# Substitutions at a nanobody interface with a Slackia exigua response regulator

The target is a response regulator transcription factor from Slackia exigua.

Target sequence: MGEGRTLEARYNELAGEFKLTPREVEVMMYLYRGRTKAYIAETLFLTENTVRGHAKHLYAELDVHSRRDLLDLIDAVDTDSQRTDARSLRSEG

Starting nanobody, numbered sequentially along the chain: QVQLVESGGALVQPGGSLRLSCAASGFIFSITTLRWYRQAPGKEREWVAGMYRRVPFTSYEDSVKGRFTISRDDARNTVYLQMNSLKPEDTAVYYCNVKGDDEYWGQGTQVTVSS

Predicted complex (target, then binder):
């Protein structure tokens, strides 16, 4: 609940911003913890091909190009300024 | 309407430096990522560098790490790619890309590294 909640808050922030499916979030959580796609498939009652598909879409949606980048992205999520700041380019209301 | 315009591409010698700029005009309601891609003759377009609107994280393709730096100037609505220690292998058309609810591409700027 303690550390897990903090990490889950980061997962949820990414899921909302990048519109990840619930399945992609589950796959992301296991990948972050170092689990293999085979482990994920067994645990979630999926085929390895299905897990591979979710991982591919997850990587594409988050625009990460390596596992190290995925982990670093998750670790870099900050719940304050980045969530509320929409001023980089002009916005339409 | 949103338009992205890259500039700064040039012919330079190996070891030289260039800074590419990507100026945005118009509104993008929800921005998530800002990226640079490149396409060498006869090759597929490849991702080069990316940064996130709301996460303080930048990432780079392995062959450019330590040589290229992506950055932005929010006041000017501009994304930059600083390219140092340029090599002939960096020769390509470089494309700016901004993604949010929609995805936008620039028309590209030619970088040529040749002696």

All structures and changes in binding described here are computational predictions, and none has been checked by experiment.

## CDR1 and CDR2 around target Glu17 and Phe18

Step 1 introduces Ile28Thr and Thr32Asp into CDR1 of the starting nanobody, which is the template, meaning the best design so far. Ile28 grazes target Leu89, Arg90 and Ser91, while Thr32 rests against target Glu17 and Phe18. The variant underperforms in silico, and its pose is uncertain. Repulsion between the new aspartate and target Glu17 is a plausible cause.

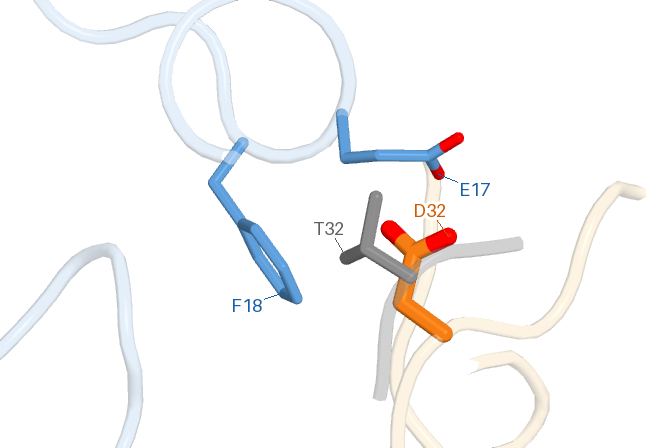
Thr32Asp beside target Glu17 and Phe18, with the old side chain in gray, the new one in orange and target residues in blue. Each close-up shows one of several predicted models, with close polar atoms joined by dashes; the text follows the consensus of the predictions, so the two can differ.

Step 2 pairs Gly26Glu in CDR1 with Tyr52Phe in CDR2. Gly26 scarcely reaches target Arg90, whereas Tyr52 packs against target Phe18 and Leu73 and hydrogen-bonds to the backbone of target Leu62 and Asp63. The pair is computed to be unfavorable. No reliable pose emerges, but phenylalanine lacks the hydroxyl needed for those hydrogen bonds, which may explain the loss.

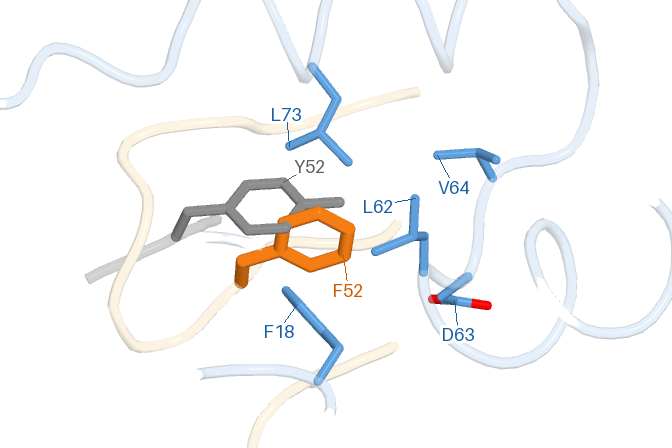
Tyr52Phe with target Phe18, Leu62, Asp63, Val64 and Leu73.

Step 3 makes Arg54Ala in CDR2 and Val98Ala in CDR3. Arg54 forms a salt bridge with target Glu17 and lies against target Gln82 and Arg83, and Val98 contacts target Leu89. These substitutions are predicted to destabilize the complex greatly. The variant cannot be placed with confidence, though losing a complementary charge and some hydrophobic bulk could both contribute.

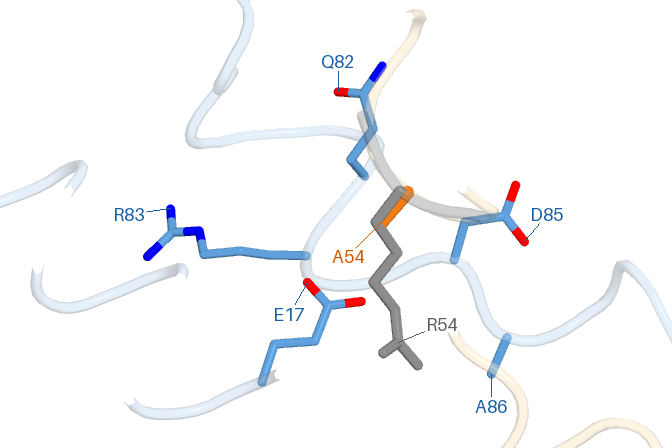
Arg54Ala laid onto the template's pose, near target Glu17, Gln82 and Arg83.

In step 4, CDR2 receives Arg54His and Phe57Trp. Arg54 pairs with target Glu17, and Phe57 lies along a target helix at Asp69, Asp72 and Leu73. The variant underperforms by a wide margin in silico and has no dependable pose. Histidine, shorter and mostly neutral, probably replaces arginine poorly, and tryptophan may crowd the helix.

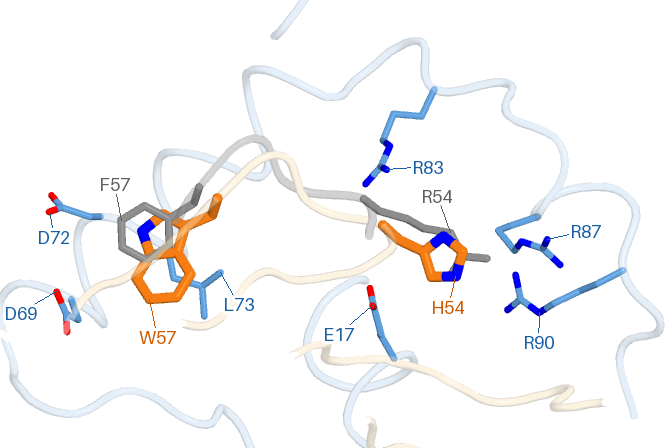
Phe57Trp and Arg54His with target Glu17, Asp69, Asp72 and Leu73.

Step 5 combines Ile31Gly in CDR1 with Pro56Tyr in CDR2. Ile31 contacts target Leu89, and Pro56 just brushes target Ala76. The result is computed to be strongly unfavorable. With no trustworthy pose, contacts cannot explain it, but adding a glycine and removing a proline could loosen both loops.

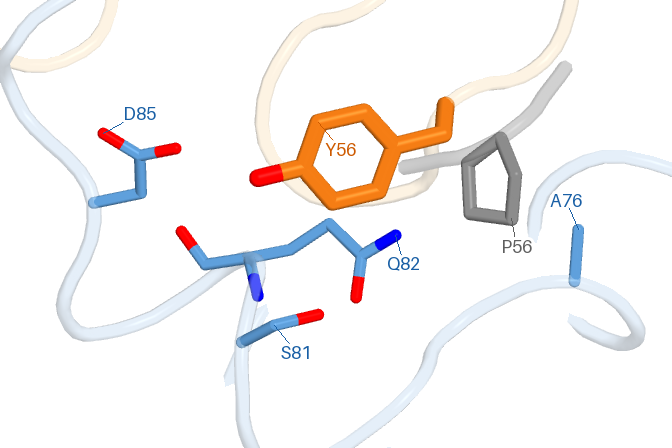
Pro56Tyr laid onto the template's pose, near target Ala76, Ser81, Gln82 and Asp85.

## The face toward target Asp63 through Val77

Step 6 tests Phe29Ser in CDR1 and Ser59Thr in CDR2. Phe29 has only glancing contact with target Ser91, as does Ser59 with target Asp69. The variant outperforms the template in silico, and both substitutions are carried forward. Ser29 has no stable partner, while Thr59 packs against target Asp69, suggesting that its extra methyl group improves the fit. Binder Asp74 also leaves the like-charged target Asp85, which may help. The gain comes even though this model lacks the salt bridge from binder Arg54 to target Glu17.

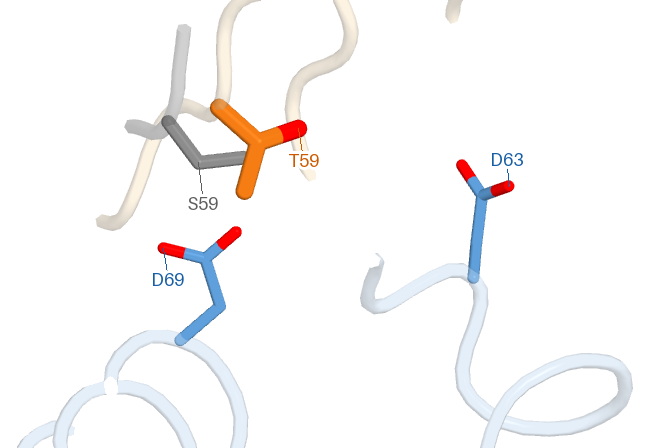
Ser59Thr beside target Asp63 and Asp69.

Step 7 applies Arg35Ile in CDR1 and Thr59Val in CDR2. Arg35 forms a salt bridge with target Asp63, and Thr59 touches target Asp69. The pair is predicted to destabilize the complex severely, and the pose is unresolved. Because valine closely matches threonine in shape, the loss of arginine's charge seems the likelier cause.

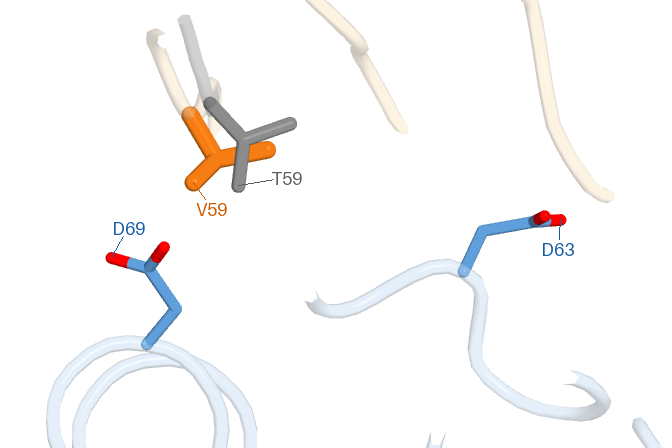
Thr59Val beside target Asp63 and Asp69.

Step 8 places Arg53Ile and Val55Ile in CDR2. In this template Arg53 only skims target Arg90, while Val55 sits on the hydrophobic patch of target Leu73, Ala76 and Val77. The combination is computed to be favorable and becomes the template. Ile53 makes no persistent contact, and Ile55 meets the same residues as valine, probably covering them more fully with its extra carbon. The pose shifts, bringing binder Lys65 near the similarly charged target Arg68 without erasing the gain.

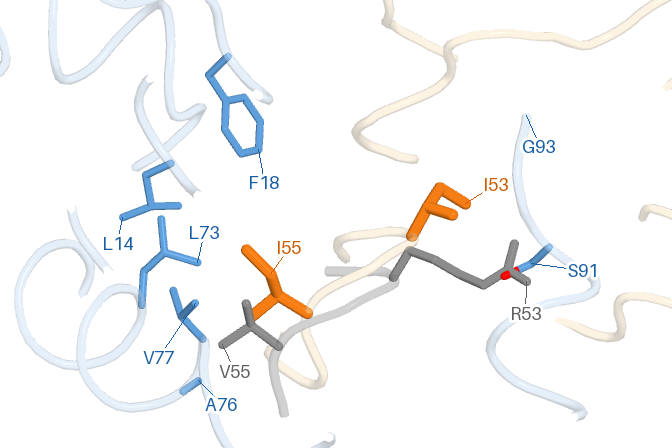
Val55Ile and Arg53Ile with target residues including Leu73, Ala76 and Val77.

Step 9 brings Tyr52Asn together with Asp101Glu in CDR3. Tyr52 links target Phe18 and Leu73 with the backbone of target Leu62 and Asp63, and Asp101 forms a salt bridge with target Lys19. In silico, the variant underperforms markedly. In a shifted pose, Asn52 hardly reaches target Glu17 and Phe18, and Glu101 has no steady partner. Asparagine appears too short and polar to replace the ring, and the missing salt bridge may add to the cost.

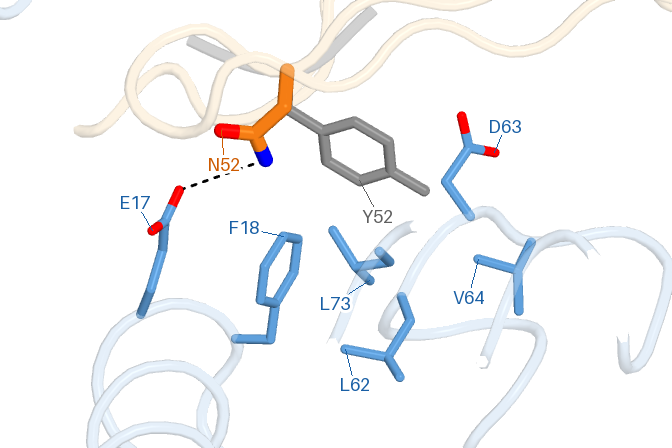
Tyr52Asn with target Glu17, Phe18, Leu62, Asp63 and Leu73.

## The loops against the target helices

Step 10 introduces Ile28Arg and Arg54Lys. Ile28 now has no regular target contact, and Arg54 again forms its salt bridge with target Glu17 in this template. The change is computed to be roughly neutral, so the template stays. Although the pose moves, Arg28 remains unengaged and Lys54 preserves the salt bridge, suggesting that either long, positive side chain can serve at position 54.

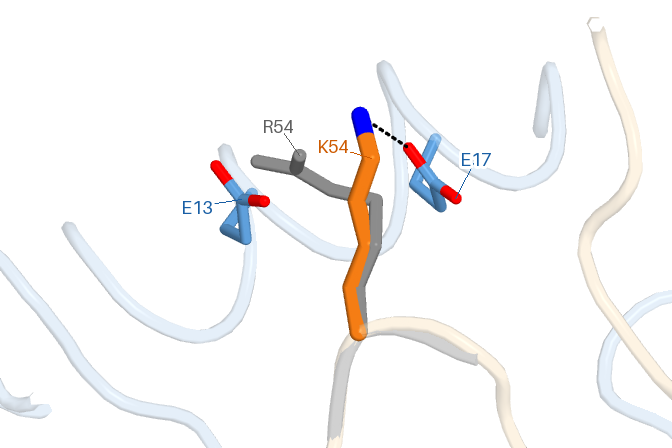
Arg54Lys beside target Glu13 and Glu17.

Step 11 alters CDR1 with Ser29Asp and Thr32Ile. Ser29 has no lasting contact, and Thr32 leans on target Phe18. The substitutions are predicted to destabilize the complex. Asp29 stays free and Ile32 touches target Glu17 and Phe18, while binder Thr33 trades target Asp63 for Phe18. The contacts give no clear explanation, though a larger nonpolar group may sit poorly beside the target's glutamate.

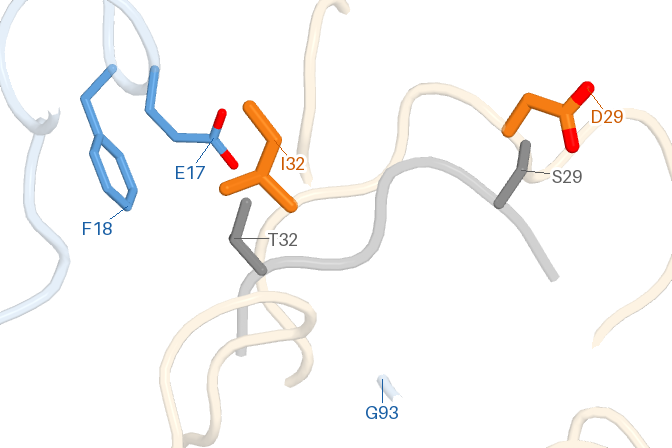
Thr32Ile and Ser29Asp with target Glu17, Phe18 and Gly93.

Step 12 makes Phe57Val and Thr59Ile. Phe57 spans target Asp69, Asp72, Leu73 and Ala76, and Thr59 also meets target Asp69. The variant performs about as well as the template in silico and is not adopted. Val57 only grazes the helix, Ile59 keeps the contact with target Asp69, and binder Thr33 gains a hydrogen bond to target Asp63. Either the ring at position 57 is dispensable or the other changes offset its removal.

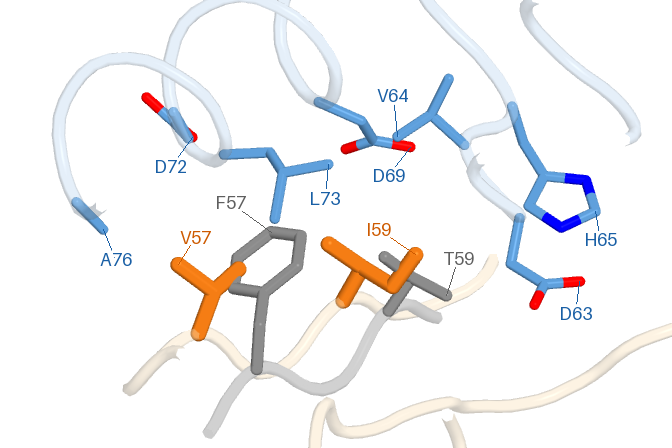
Phe57Val and Thr59Ile with target Asp63, Asp69, Asp72, Leu73 and Ala76.

Step 13 couples Tyr52Ile with Arg54His. Tyr52 contacts target Phe18 and Leu73 and bonds to the target backbone, while Arg54 pairs with target Glu17. This variant is computed to be highly unfavorable. Ile52 retains the hydrophobic contacts without the hydrogen bonds, and His54 forms no salt bridge. The loss of these polar interactions probably outweighs the new contacts that binder Ile28 and Ile31 make with target Ser88 as the pose shifts.

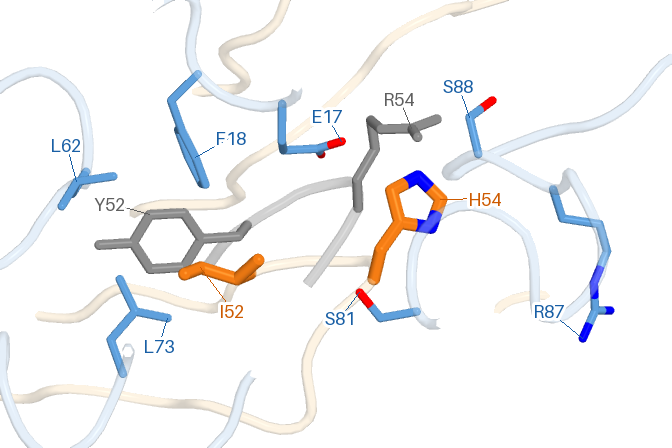
Tyr52Ile and Arg54His with target Glu17, Phe18, Leu62, Leu73 and Ser88.

Step 14 restores two starting residues through Ile55Val and Thr59Ser. Ile55 covers target Leu73, Ala76 and Val77, and Thr59 rests on target Asp69. The reversion is predicted to destabilize the complex substantially. Val55 keeps the same partners, but Ser59 scarcely meets target Asp69, and binder Phe57 loses target Ala76 in the altered pose. This suggests that Thr59, Ile55 or both contribute to the earlier gains, without separating their effects.

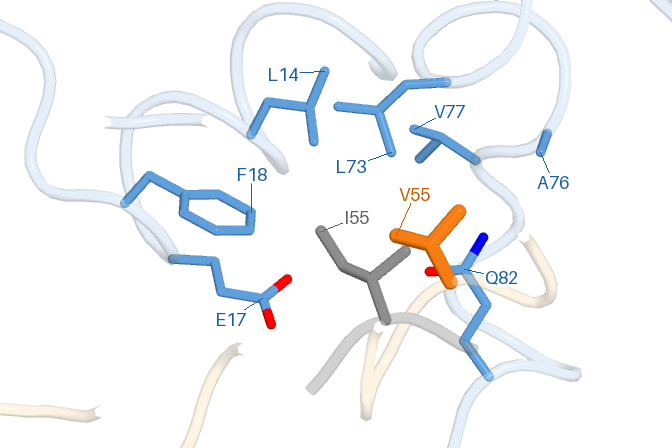
Ile55Val with target Leu14, Phe18, Leu73, Ala76 and Val77.

In step 15, Arg54Gly and Ile55Gly replace the residues that engage target Glu17 and the hydrophobic patch, respectively. The variant underperforms in silico. The nanobody repositions, with Gly54 making a backbone hydrogen bond to target Asp78, Gly55 largely off the patch, and Tyr52 losing its hydrogen bonds. New contacts from binder Phe27 and Ile28 to target Ser88, Leu89 and Arg90 apparently fail to make up the difference.

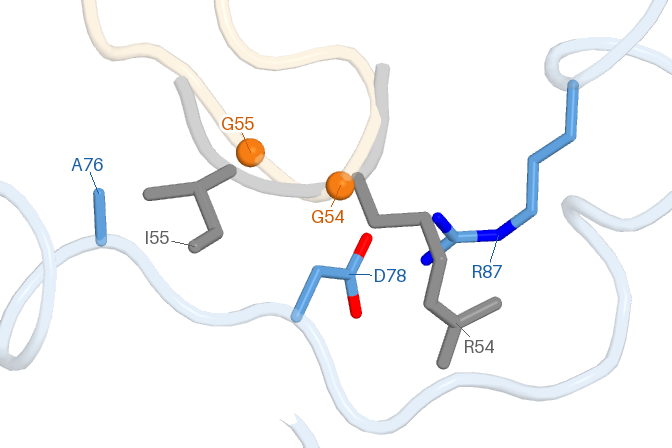
Arg54Gly and Ile55Gly near target Ala76, Asp78 and Arg87, with the template laid onto the new pose.

## The surface spanning target Phe18 and Asp63

Step 16 joins Thr33Ile in CDR1 with Ile55Val. Thr33 contacts target Asp63, and Ile55 lies over target Leu73, Ala76 and Val77. The pair is computed to be unfavorable. The pose shifts, yet Ile33 touches both target Phe18 and Asp63, and Val55 stays on the patch. These contacts do not account for the decline, although less complete packing by valine would agree with steps 8 and 14.

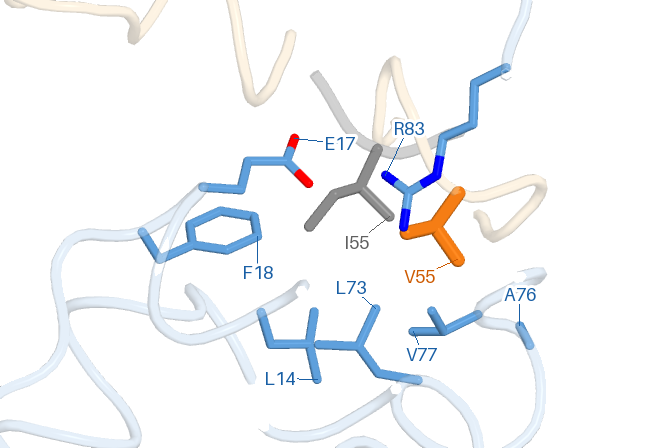
Ile55Val with target Phe18, Leu73, Ala76, Val77 and Arg83.

Step 17 changes CDR1 through Ile31Phe and Thr32Ser. Ile31 has no consistent partner in this template, and Thr32 contacts target Phe18. The substitutions are predicted to stabilize the complex, and both enter the template. Phe31 remains unengaged, whereas Ser32 packs against target Glu17 and Phe18 and hydrogen-bonds to the glutamate. In the adjusted pose, binder Thr33 gains contact with target Phe18 and a hydrogen bond to target Asp63, against which binder Tyr52 now also packs. Binder Lys65 is no longer close to target Arg68. The smaller serine may let the loop seat more closely, though an indirect effect of Phe31 cannot be excluded.

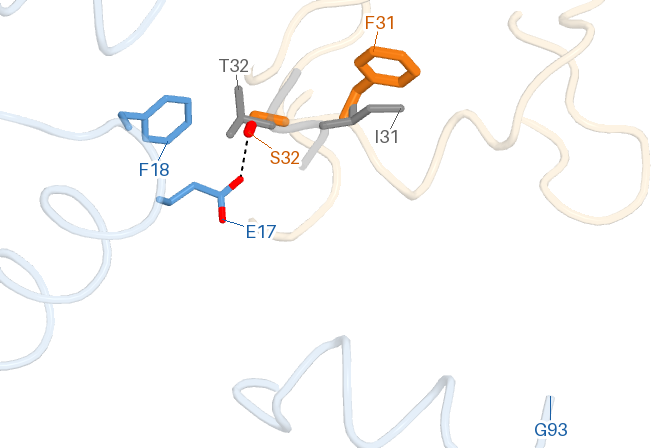
Thr32Ser and Ile31Phe with target Glu17, Phe18 and Gly93.

Step 18 tests Ser32Tyr with Lys99Phe in CDR3. Ser32 bonds to target Glu17 and touches target Phe18, and Lys99 brushes target Ala60. The variant underperforms heavily in silico. Tyr32 keeps both neighbors but loses the hydrogen bond, and as the pose moves, Phe99 packs against target Asp63 while binder Tyr52 ceases to. The added rings may be too bulky for a close fit here.

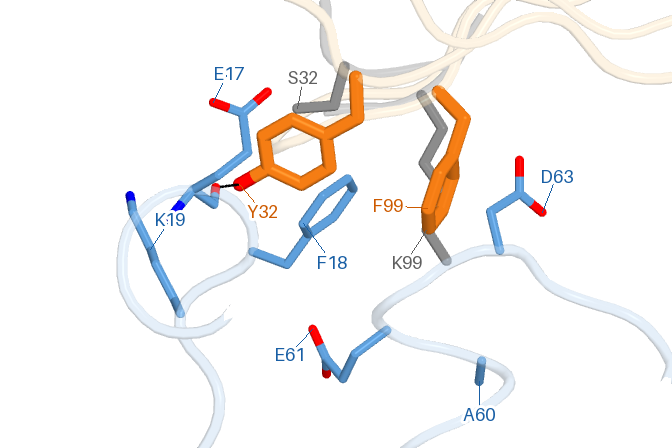
Ser32Tyr and Lys99Phe with target Glu17, Phe18, Ala60 and Asp63.

Step 19 combines Tyr52Leu and Thr59Ser. Tyr52 lies against target Phe18, Asp63 and Leu73 and bonds to the target backbone, while Thr59 touches target Asp69. The pair is computed to be very unfavorable. After a shift in pose, Leu52 retains only target Phe18, Ser59 makes marginal contacts, and binder Thr33 loses its contact with target Phe18 and its bond to target Asp63. Leucine probably cannot reproduce tyrosine's mix of packing and hydrogen bonding, and the smaller residue at position 59 may compound the loss.

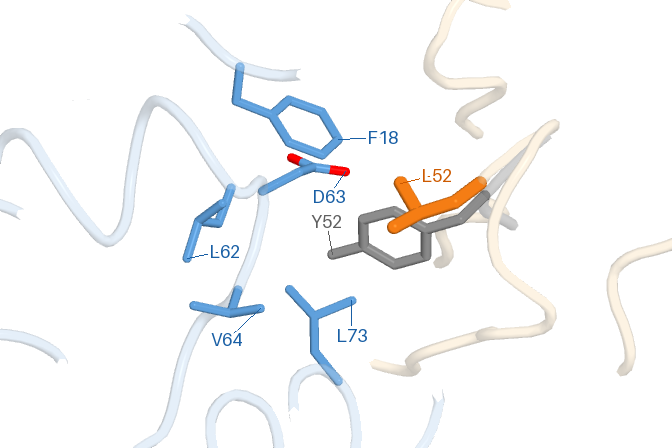
Tyr52Leu with target Phe18, Leu62, Asp63, Val64 and Leu73.

## The interface as a whole

The best design is the template from step 17, carrying Phe29Ser, Ile31Phe, Thr32Ser, Arg53Ile, Val55Ile and Ser59Thr. It far outperforms the starting nanobody in silico, and its interface is predicted with confidence.

Best design: QVQLVESGGALVQPGGSLRLSCAASGFISSFSTLRWYRQAPGKEREWVAGMYIRIPFTTYEDSVKGRFTISRDDARNTVYLQMNSLKPEDTAVYYCNVKGDDEYWGQGTQVTVSS

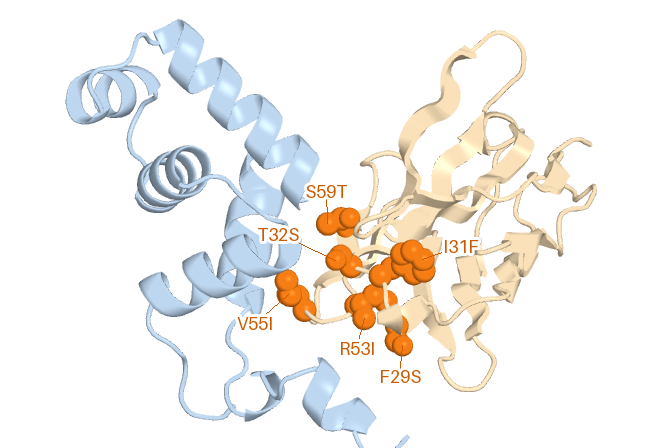
The whole complex, with the target in pale blue, the binder in pale orange and side chains that differ from the start as orange spheres.

The predictions favor a binder that covers the hydrophobic surface of target Phe18, Leu73, Ala76 and Val77 while satisfying the polar groups around it. Because all substitutions come in pairs, the preference at each position is an inference. The most consistent is tyrosine at binder position 52, whose ring packs while its hydroxyl reaches the backbone of target Leu62 and Asp63. Nearby, the models favor isoleucine at binder position 55, a beta-branched residue such as threonine at 59, and a small hydroxyl-bearing residue at 32, preferably serine. Binder Thr33 bridges target Phe18 and Asp63, and binder Phe57 lies along the helix, although valine is tolerated there alongside Ile59. Framework Trp47 contacts target His65 but is untested.

At the rim, the predictions favor complementary charges: binder Arg35 for target Asp63, arginine or lysine at binder position 54 for target Glu17, and binder Asp101 for target Lys19. They argue against replacing binder Tyr52, removing the positive charges at 35 or 54, shrinking 55 or 59, and placing acidic or bulky residues at 32. Contacts with the target's C-terminal stretch around Ser88 and Leu89 appear to offer little, since the best design does without them.